The binder covers a largely helical surface of an acyl carrier protein from Methylophilaceae, where a leucine and two phenylalanines form a hydrophobic patch bordered by acidic side chains. An adjoining loop presents a lysine and an asparagine.

Target sequence: MDTFETLRDIIVDKFEKDPATITPDATFETLEIDSLDTFDIIFAAEEKFGIKVPNEQVDIKTVQDVVNLLDKLRAEQGKA

The 91-residue minibinder meets this surface with its second and third helices.

Starting sequence: GLDEFVARQDRAIAEFRPIVERLGDDDLRFEYEKFAYFNNFIKDLLLGLRASGVVSDARLQRLLNKWKRLAQLFYNSIQRAIREAEEEAAN

Backbone model:
């Protein structure tokens, strides 16, 4: 299960974004996704990947930042 | 309003704590810490925005509505974890 493609699908489904705008370098600011929305995304990612995401995540600005976080956690928790 | 929902979430955090401590389940503790972190983070954010005076009442209400929706998701998750921990303790 590809992390980026799954994350893109989550964002598209929840916020009705054009899939083409969800690129690795896209910022949540430019996508008009606020701090509360990122909890929604993380909750959905936990369900999809069967992982636990710790609360103390910092400096998530871009889609790639979330991909990197999820990749790390999937590898650590044996859910890749 | 905002003050009422803050009090409701503070009360929920306080009420869950003894249950979490009694059951001692690691998965439940993880869900509790997530619930508490989420609610405290958003509480501080929204109270700070109101105190600043730079956001409209309408925008604060929209953010509060988002908080209420997300809080329900996290509430459902911790309730599920409580049920699972209680079932495990009953064996």
């Amino acid at each position: 299960m590809d992390t980026f493609e799954t994350l893109r699908d989550i964002i598209v489904d929840k916020f009705e974004k054009d899939p083409a705008t969800i690129t690795p370098d896209a910022t949540f600011e430019t996508l008009e996704i606020d701090s509360l929305d990122t909890f929604d995304i993380i909750f959905a990612a936990e369900e999809k990947f069967g992982i636990k995401v710790p609360n103390e995540q910092v400096d998530i600005k871009t889609v790639q930042d979330v991909v990197n976080l999820l990749d790390k956690l999937r590898a650590e928790q044996g859910k890749a | 309003g905002l003050d009422e929902f803050v009090a409701r979430q503070d009360r929920a955090i306080a009420e869950f704590r003894p249950i979490v401590e009694r059951l001692g389940d690691d998965d439940l503790r993880f869900e509790y810490e997530k619930f508490a972190y989420f609610n405290n983070f958003i509480k501080d954010l929204l109270l700070g925005l109101r105190a600043s005076g730079v956001v409209s009442d309408a925008r604060l209400q929209r953010l509060l509505n988002k908080w209420k929706r997300l809080a329900q998701l996290f509430y459902n998750s911790i309730q599920r974890a409580i049920r699972e921990a209680e079932e495990e303790a009953a064996n």

All structures and binding outcomes described here come from computational models of the complex, not from measurement. Each step edits the parent sequence, meaning the best binder so far, and is compared with it.

## Step 1: I42R

I42R puts arginine in place of Ile42, which rests against target Leu36 from helix 2. The calculation strongly disfavors the edit. No reliable complex emerges, probably because a long, charged side chain fits poorly against the hydrophobic patch.

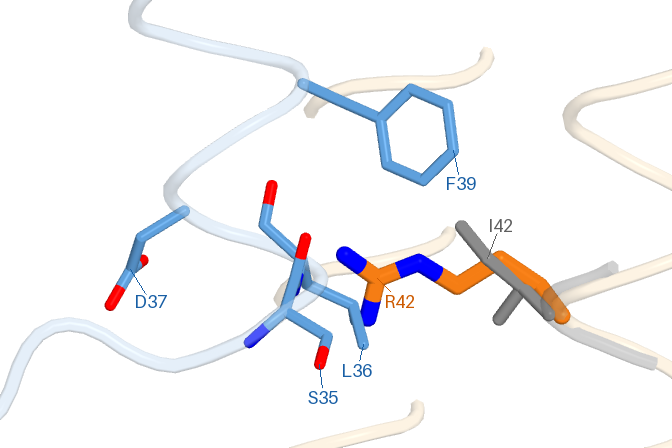
I42R laid onto the parent's pose, with the old side chain gray, the new one orange, and target Ser35, Leu36, Asp37 and Phe39 blue. Here and below, any dashes link polar atoms that lie close in one sampled model; the discussion ignores those that don't recur across predictions.

## Step 2: L70Y

Leu70, on helix 3, touches target Leu36 and Asp40 and is changed to tyrosine. Predicted binding is reduced. The binder's placement becomes uncertain, and the larger ring may lack room.

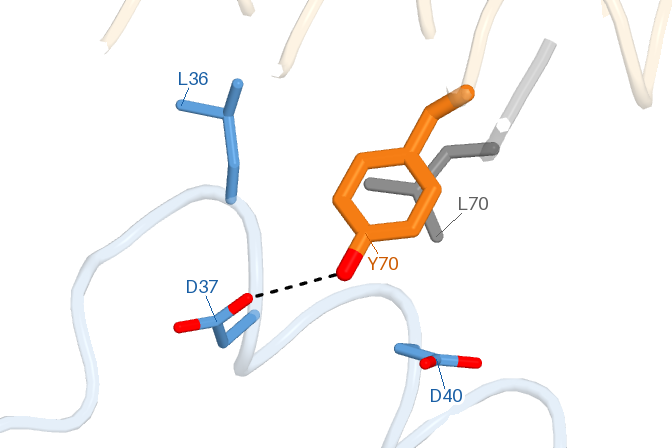
L70Y beside target Leu36, Asp37 and Asp40.

## Step 3: F74L

F74L replaces a helix 3 ring that contacts target Phe43. The variant is superior by the score and becomes the parent sequence. Leu74 keeps that contact, and binder Lys34 and Phe38 now reach Phe43 too, while binder Ser77 loses it. The smaller side chain may let helix 2 settle closer.

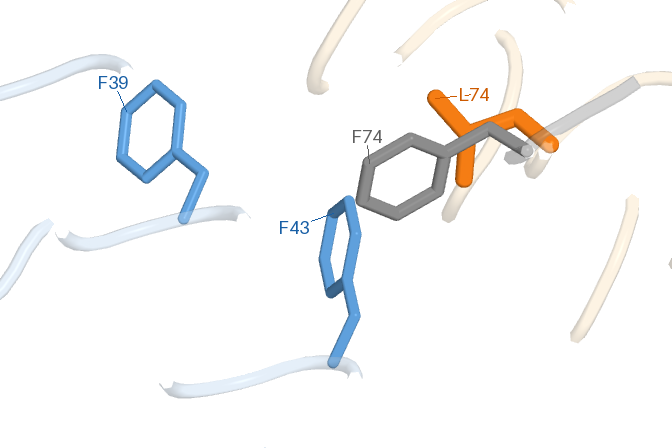
F74L with target Phe39 and Phe43.

## Step 4: I42Y

Binder Ile42, now against both Leu36 and Phe39 of the target, becomes tyrosine. The result is far inferior by the score. The model finds no dependable arrangement, suggesting that bulk is a problem here even without charge.

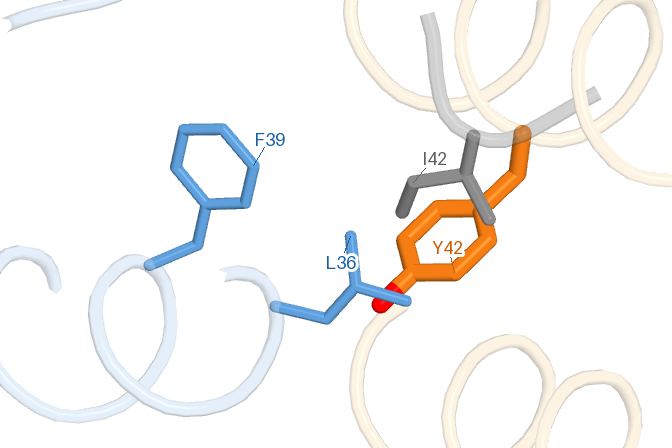
I42Y near target Leu36 and Phe39.

## Step 5: K34T

On helix 2, Lys34 lies against target Phe43 and forms a salt bridge with Glu46. K34T is predicted to be very harmful. The binder cannot be placed with confidence, plausibly because threonine has neither lysine's reach nor its charge and is less suited to a helix.

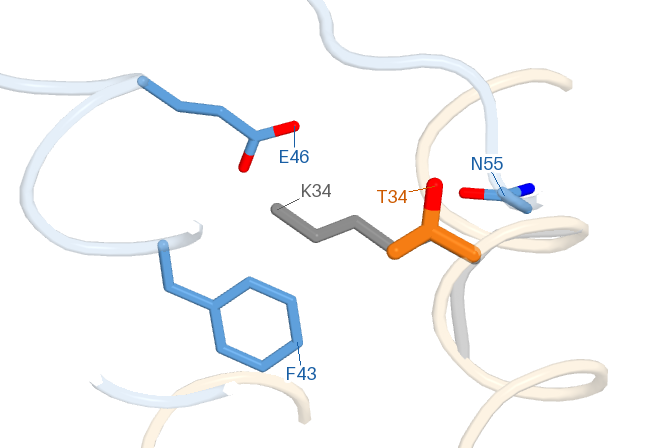
K34T superimposed on the parent's pose, with target Phe43, Glu46 and Asn55.

## Step 6: I42A

I42A trims the isoleucine touching target Leu36 and Phe39 to a methyl side chain. Predicted binding is greatly improved, and the edit is carried forward. Ala42 only grazes Leu36, but binder Tyr37, Phe38 and Phe41 gain contacts with target Phe39, Leu36 and Ser35, respectively. Although some contacts elsewhere are lost, removing bulk appears to let these rings seat better.

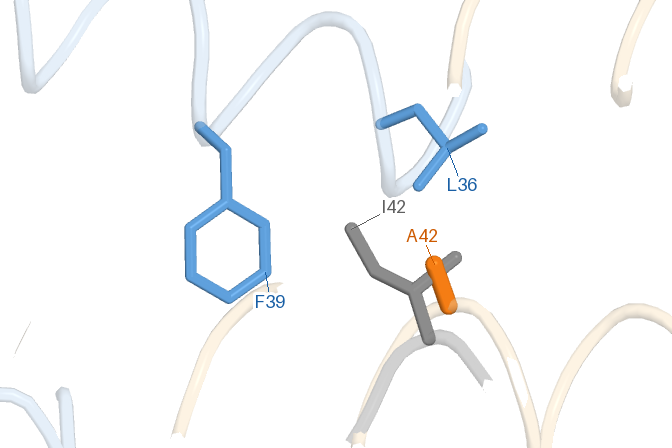
I42A facing target Leu36 and Phe39.

## Step 7: S77R

Ser77, on helix 3, has no lasting target contact in the parent sequence and is replaced by arginine. The edit is computed to be favorable and is kept. Arg77 forms salt bridges with target Glu46 and Glu47, while binder Lys34 gains hydrogen bonds to target Asn55 and the Val53 backbone. A long, positive side chain likely suits this acidic edge.

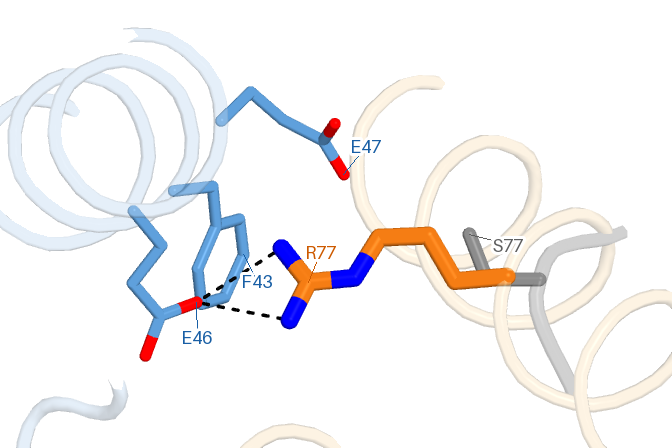
S77R with target Phe43, Glu46 and Glu47.

## Step 8: L46P

L46P introduces proline into helix 2, where Leu46 just brushes target Leu36. The calculation disfavors it. Pro46 makes no stable contact, and binder Arg59 loses its salt bridge to target Asp34. Proline lacks a backbone hydrogen-bond donor and may distort the helix.

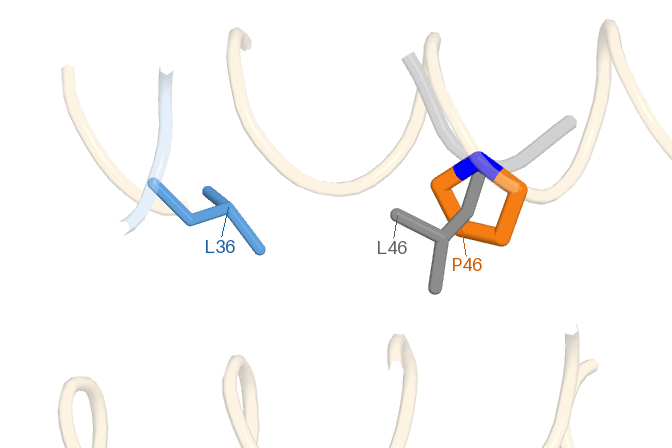
L46P next to target Leu36.

## Step 9: R77N

Asparagine replaces binder Arg77, the partner of target Glu46 and Glu47. Predicted binding is reduced. Both salt bridges disappear, as do the hydrogen bonds from binder Lys34 to the target loop. The neutral amide is presumably too short to engage the glutamates.

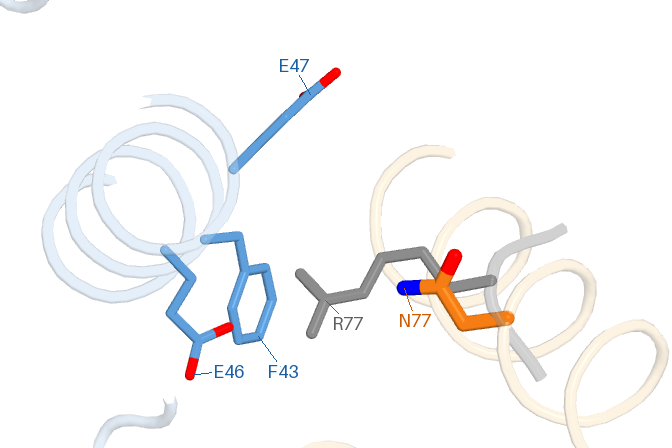
R77N alongside target Phe43, Glu46 and Glu47.

## Step 10: Y37Q

Tyr37 of helix 2, which lies against target Phe39 and Asn55, becomes glutamine. This variant is inferior by the score. Gln37 hydrogen-bonds to Asn55 but no longer touches Phe39, so the polar bond apparently does not repay the lost aromatic packing.

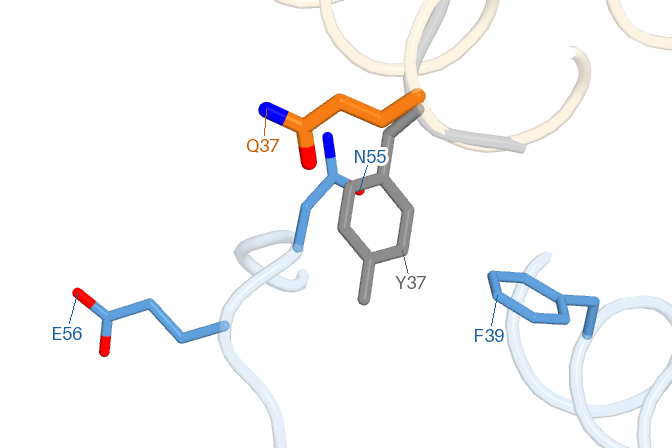
Y37Q with target Phe39, Asn55 and Glu56.

## Step 11: L73V

L73V shortens a helix 3 side chain in contact with target Phe43. Predicted binding is essentially unchanged, and the parent sequence stands. Val73 has no persistent target contact, which suggests that this part of the packing is dispensable.

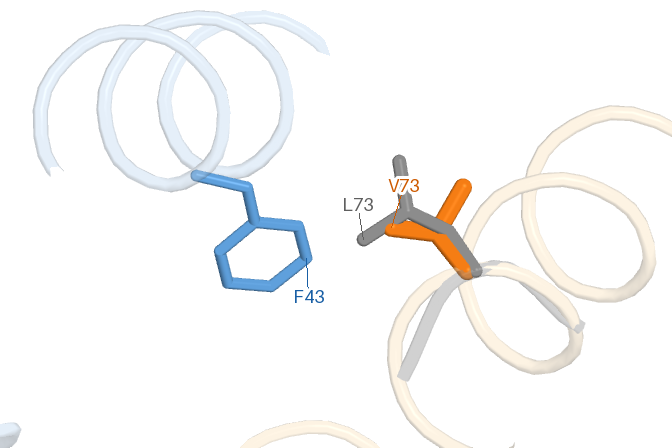
L73V beside target Phe43.

## Step 12: K34L

Binder Lys34, now engaging target Phe43, Glu46, Val53 and Asn55, is changed to leucine. The edit is predicted to be harmful. Leu34 retains only the Phe43 contact, and binder Arg77 and Arg80 lose their salt bridges to target Glu47. Together with K34T, this implies that the position needs lysine's charged tip as well as its hydrocarbon stem.

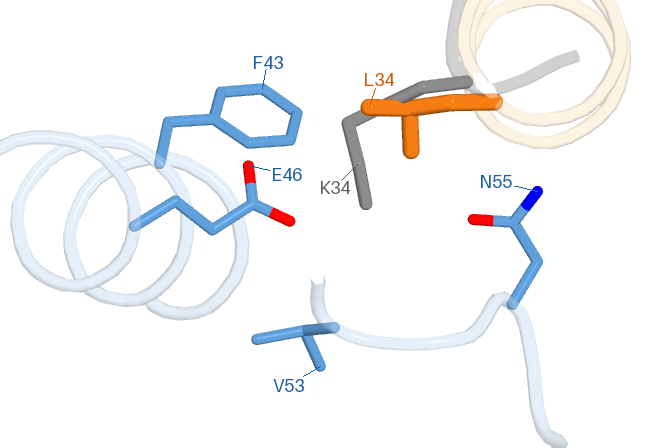
K34L among target Phe43, Glu46, Val53 and Asn55.

## Step 13: K66N

From helix 3, Lys66 forms salt bridges with target Asp34 and Asp37 and leans on Leu36. With K66N, predicted binding is sharply reduced. Asn66 offers just a hydrogen bond to Asp37, probably a poor substitute for a positive charge between the aspartates.

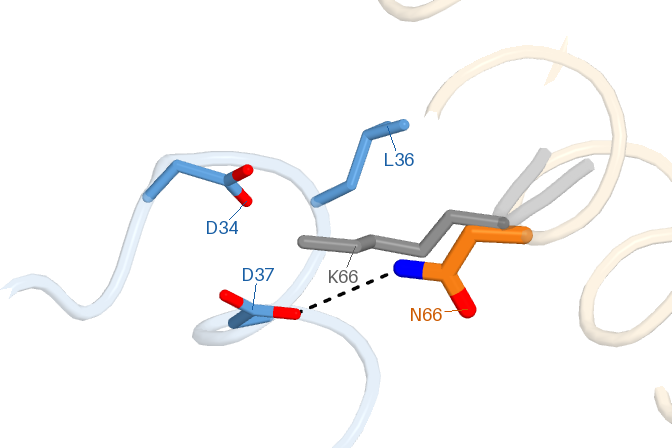
K66N near target Asp34, Leu36 and Asp37.

## Step 14: D26E

D26E lengthens an acidic helix 2 residue that has no regular contact with the target. The calculation shows no clear preference, so Asp26 stays. Glu26 is equally unengaged, consistent with a conservative change outside the interface.

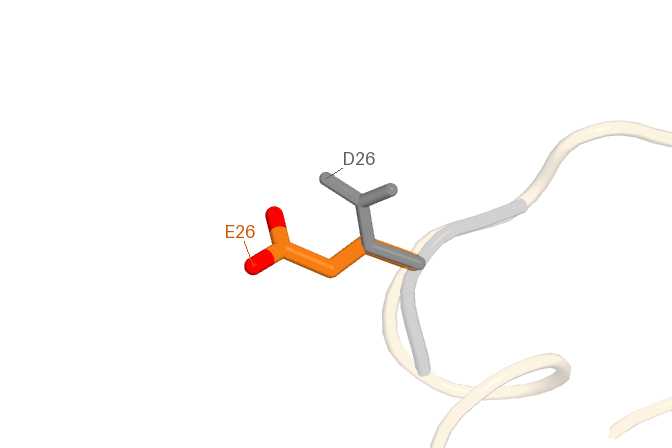
D26E, with no target residue near enough to draw.

## Step 15: L63Y

Tyrosine replaces Leu63 of helix 3, which only skims target Asp34 and Leu36. The edit is predicted to be harmless but is not adopted. Tyr63 remains peripheral, likely leaving room for the ring. The salt bridge from binder Arg59 to Asp34 is lost at no evident cost.

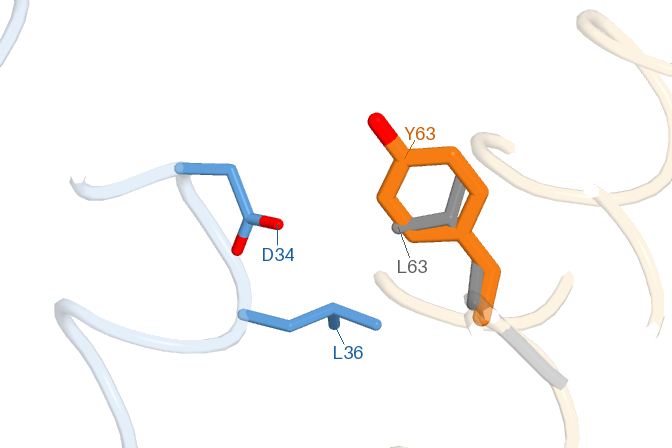
L63Y with target Asp34 and Leu36.

## Step 16: F41Y

F41Y adds a hydroxyl to the helix 2 ring covering target Ser35, Leu36 and Phe39. The variant is about level by the score, and Phe41 is retained. Tyr41 preserves the packing and hydrogen-bonds to Ser35, a bond that may merely replace one with water.

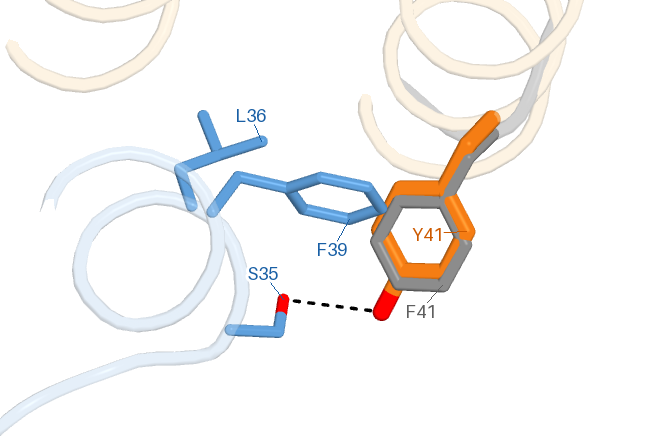
F41Y against target Ser35, Leu36 and Phe39.

## Step 17: L45M

Leu45, touching target Leu36 from helix 2, becomes methionine. Predicted binding is about the same, leaving the parent sequence in place. Met45 makes the same contact, so either hydrophobic side chain seems adequate.

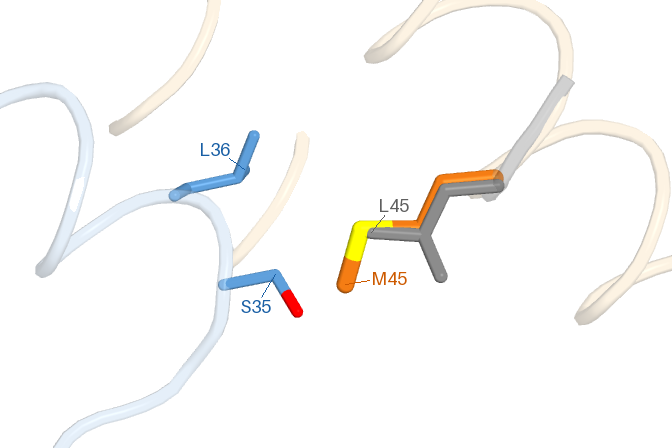
L45M beside target Ser35 and Leu36.

## Step 18: R77K

R77K substitutes lysine for the binder arginine that spans target Glu46 and Glu47. The edit is disfavored by the calculation. Lys77 pairs with Glu47 alone, and binder Lys34 loses its hydrogen bonds to the target loop. Arginine's broad guanidinium group appears better able to hold both glutamates.

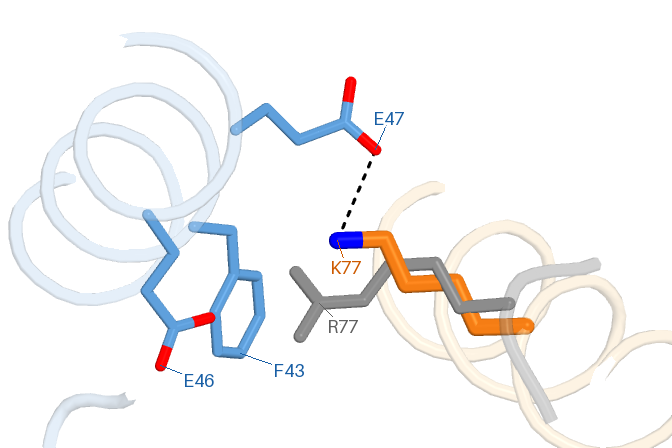
R77K with target Phe43, Glu46 and Glu47.

## What the target asks of a binder

The best design overall carries F74L, I42A and S77R. It is far superior to the start by the score, and its interface is modeled with confidence.

Final sequence: GLDEFVARQDRAIAEFRPIVERLGDDDLRFEYEKFAYFNNFAKDLLLGLRASGVVSDARLQRLLNKWKRLAQLLYNRIQRAIREAEEEAAN

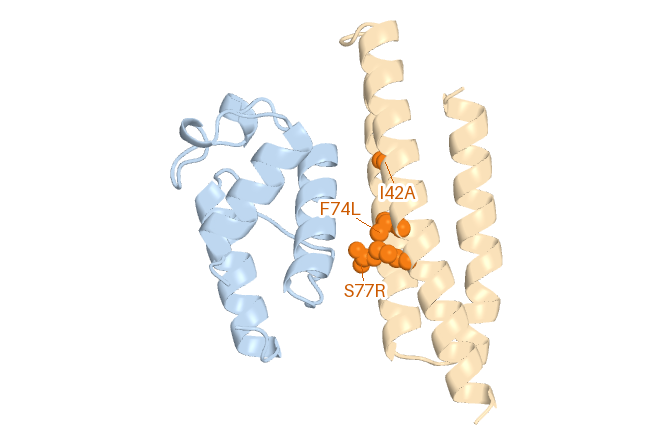
The final complex, with the target pale blue, the binder pale orange, and the side chains from I42A, F74L and S77R as orange spheres.

The predictions favor a hydrophobic center that covers target Leu36, Phe39 and Phe43 without crowding them. On the binder, this means aromatic rings at 37 and 41, alongside the unvaried Phe38, with leucines at 70 and 74 and a residue as small as alanine at 42. Around the center they favor long, positive side chains: binder Lys66 for target Asp34 and Asp37, binder Lys34 for target Glu46 and the loop, and binder Arg77 for target Glu46 and Glu47.

Binder positions 26, 41, 45, 63 and 73 tolerate the edits tried. The predictions weigh against bulky residues at 42, tyrosine at 70, loss of the ring at 37, proline at 46, neutral replacements at 34, 66 or 77, and even lysine in place of Arg77.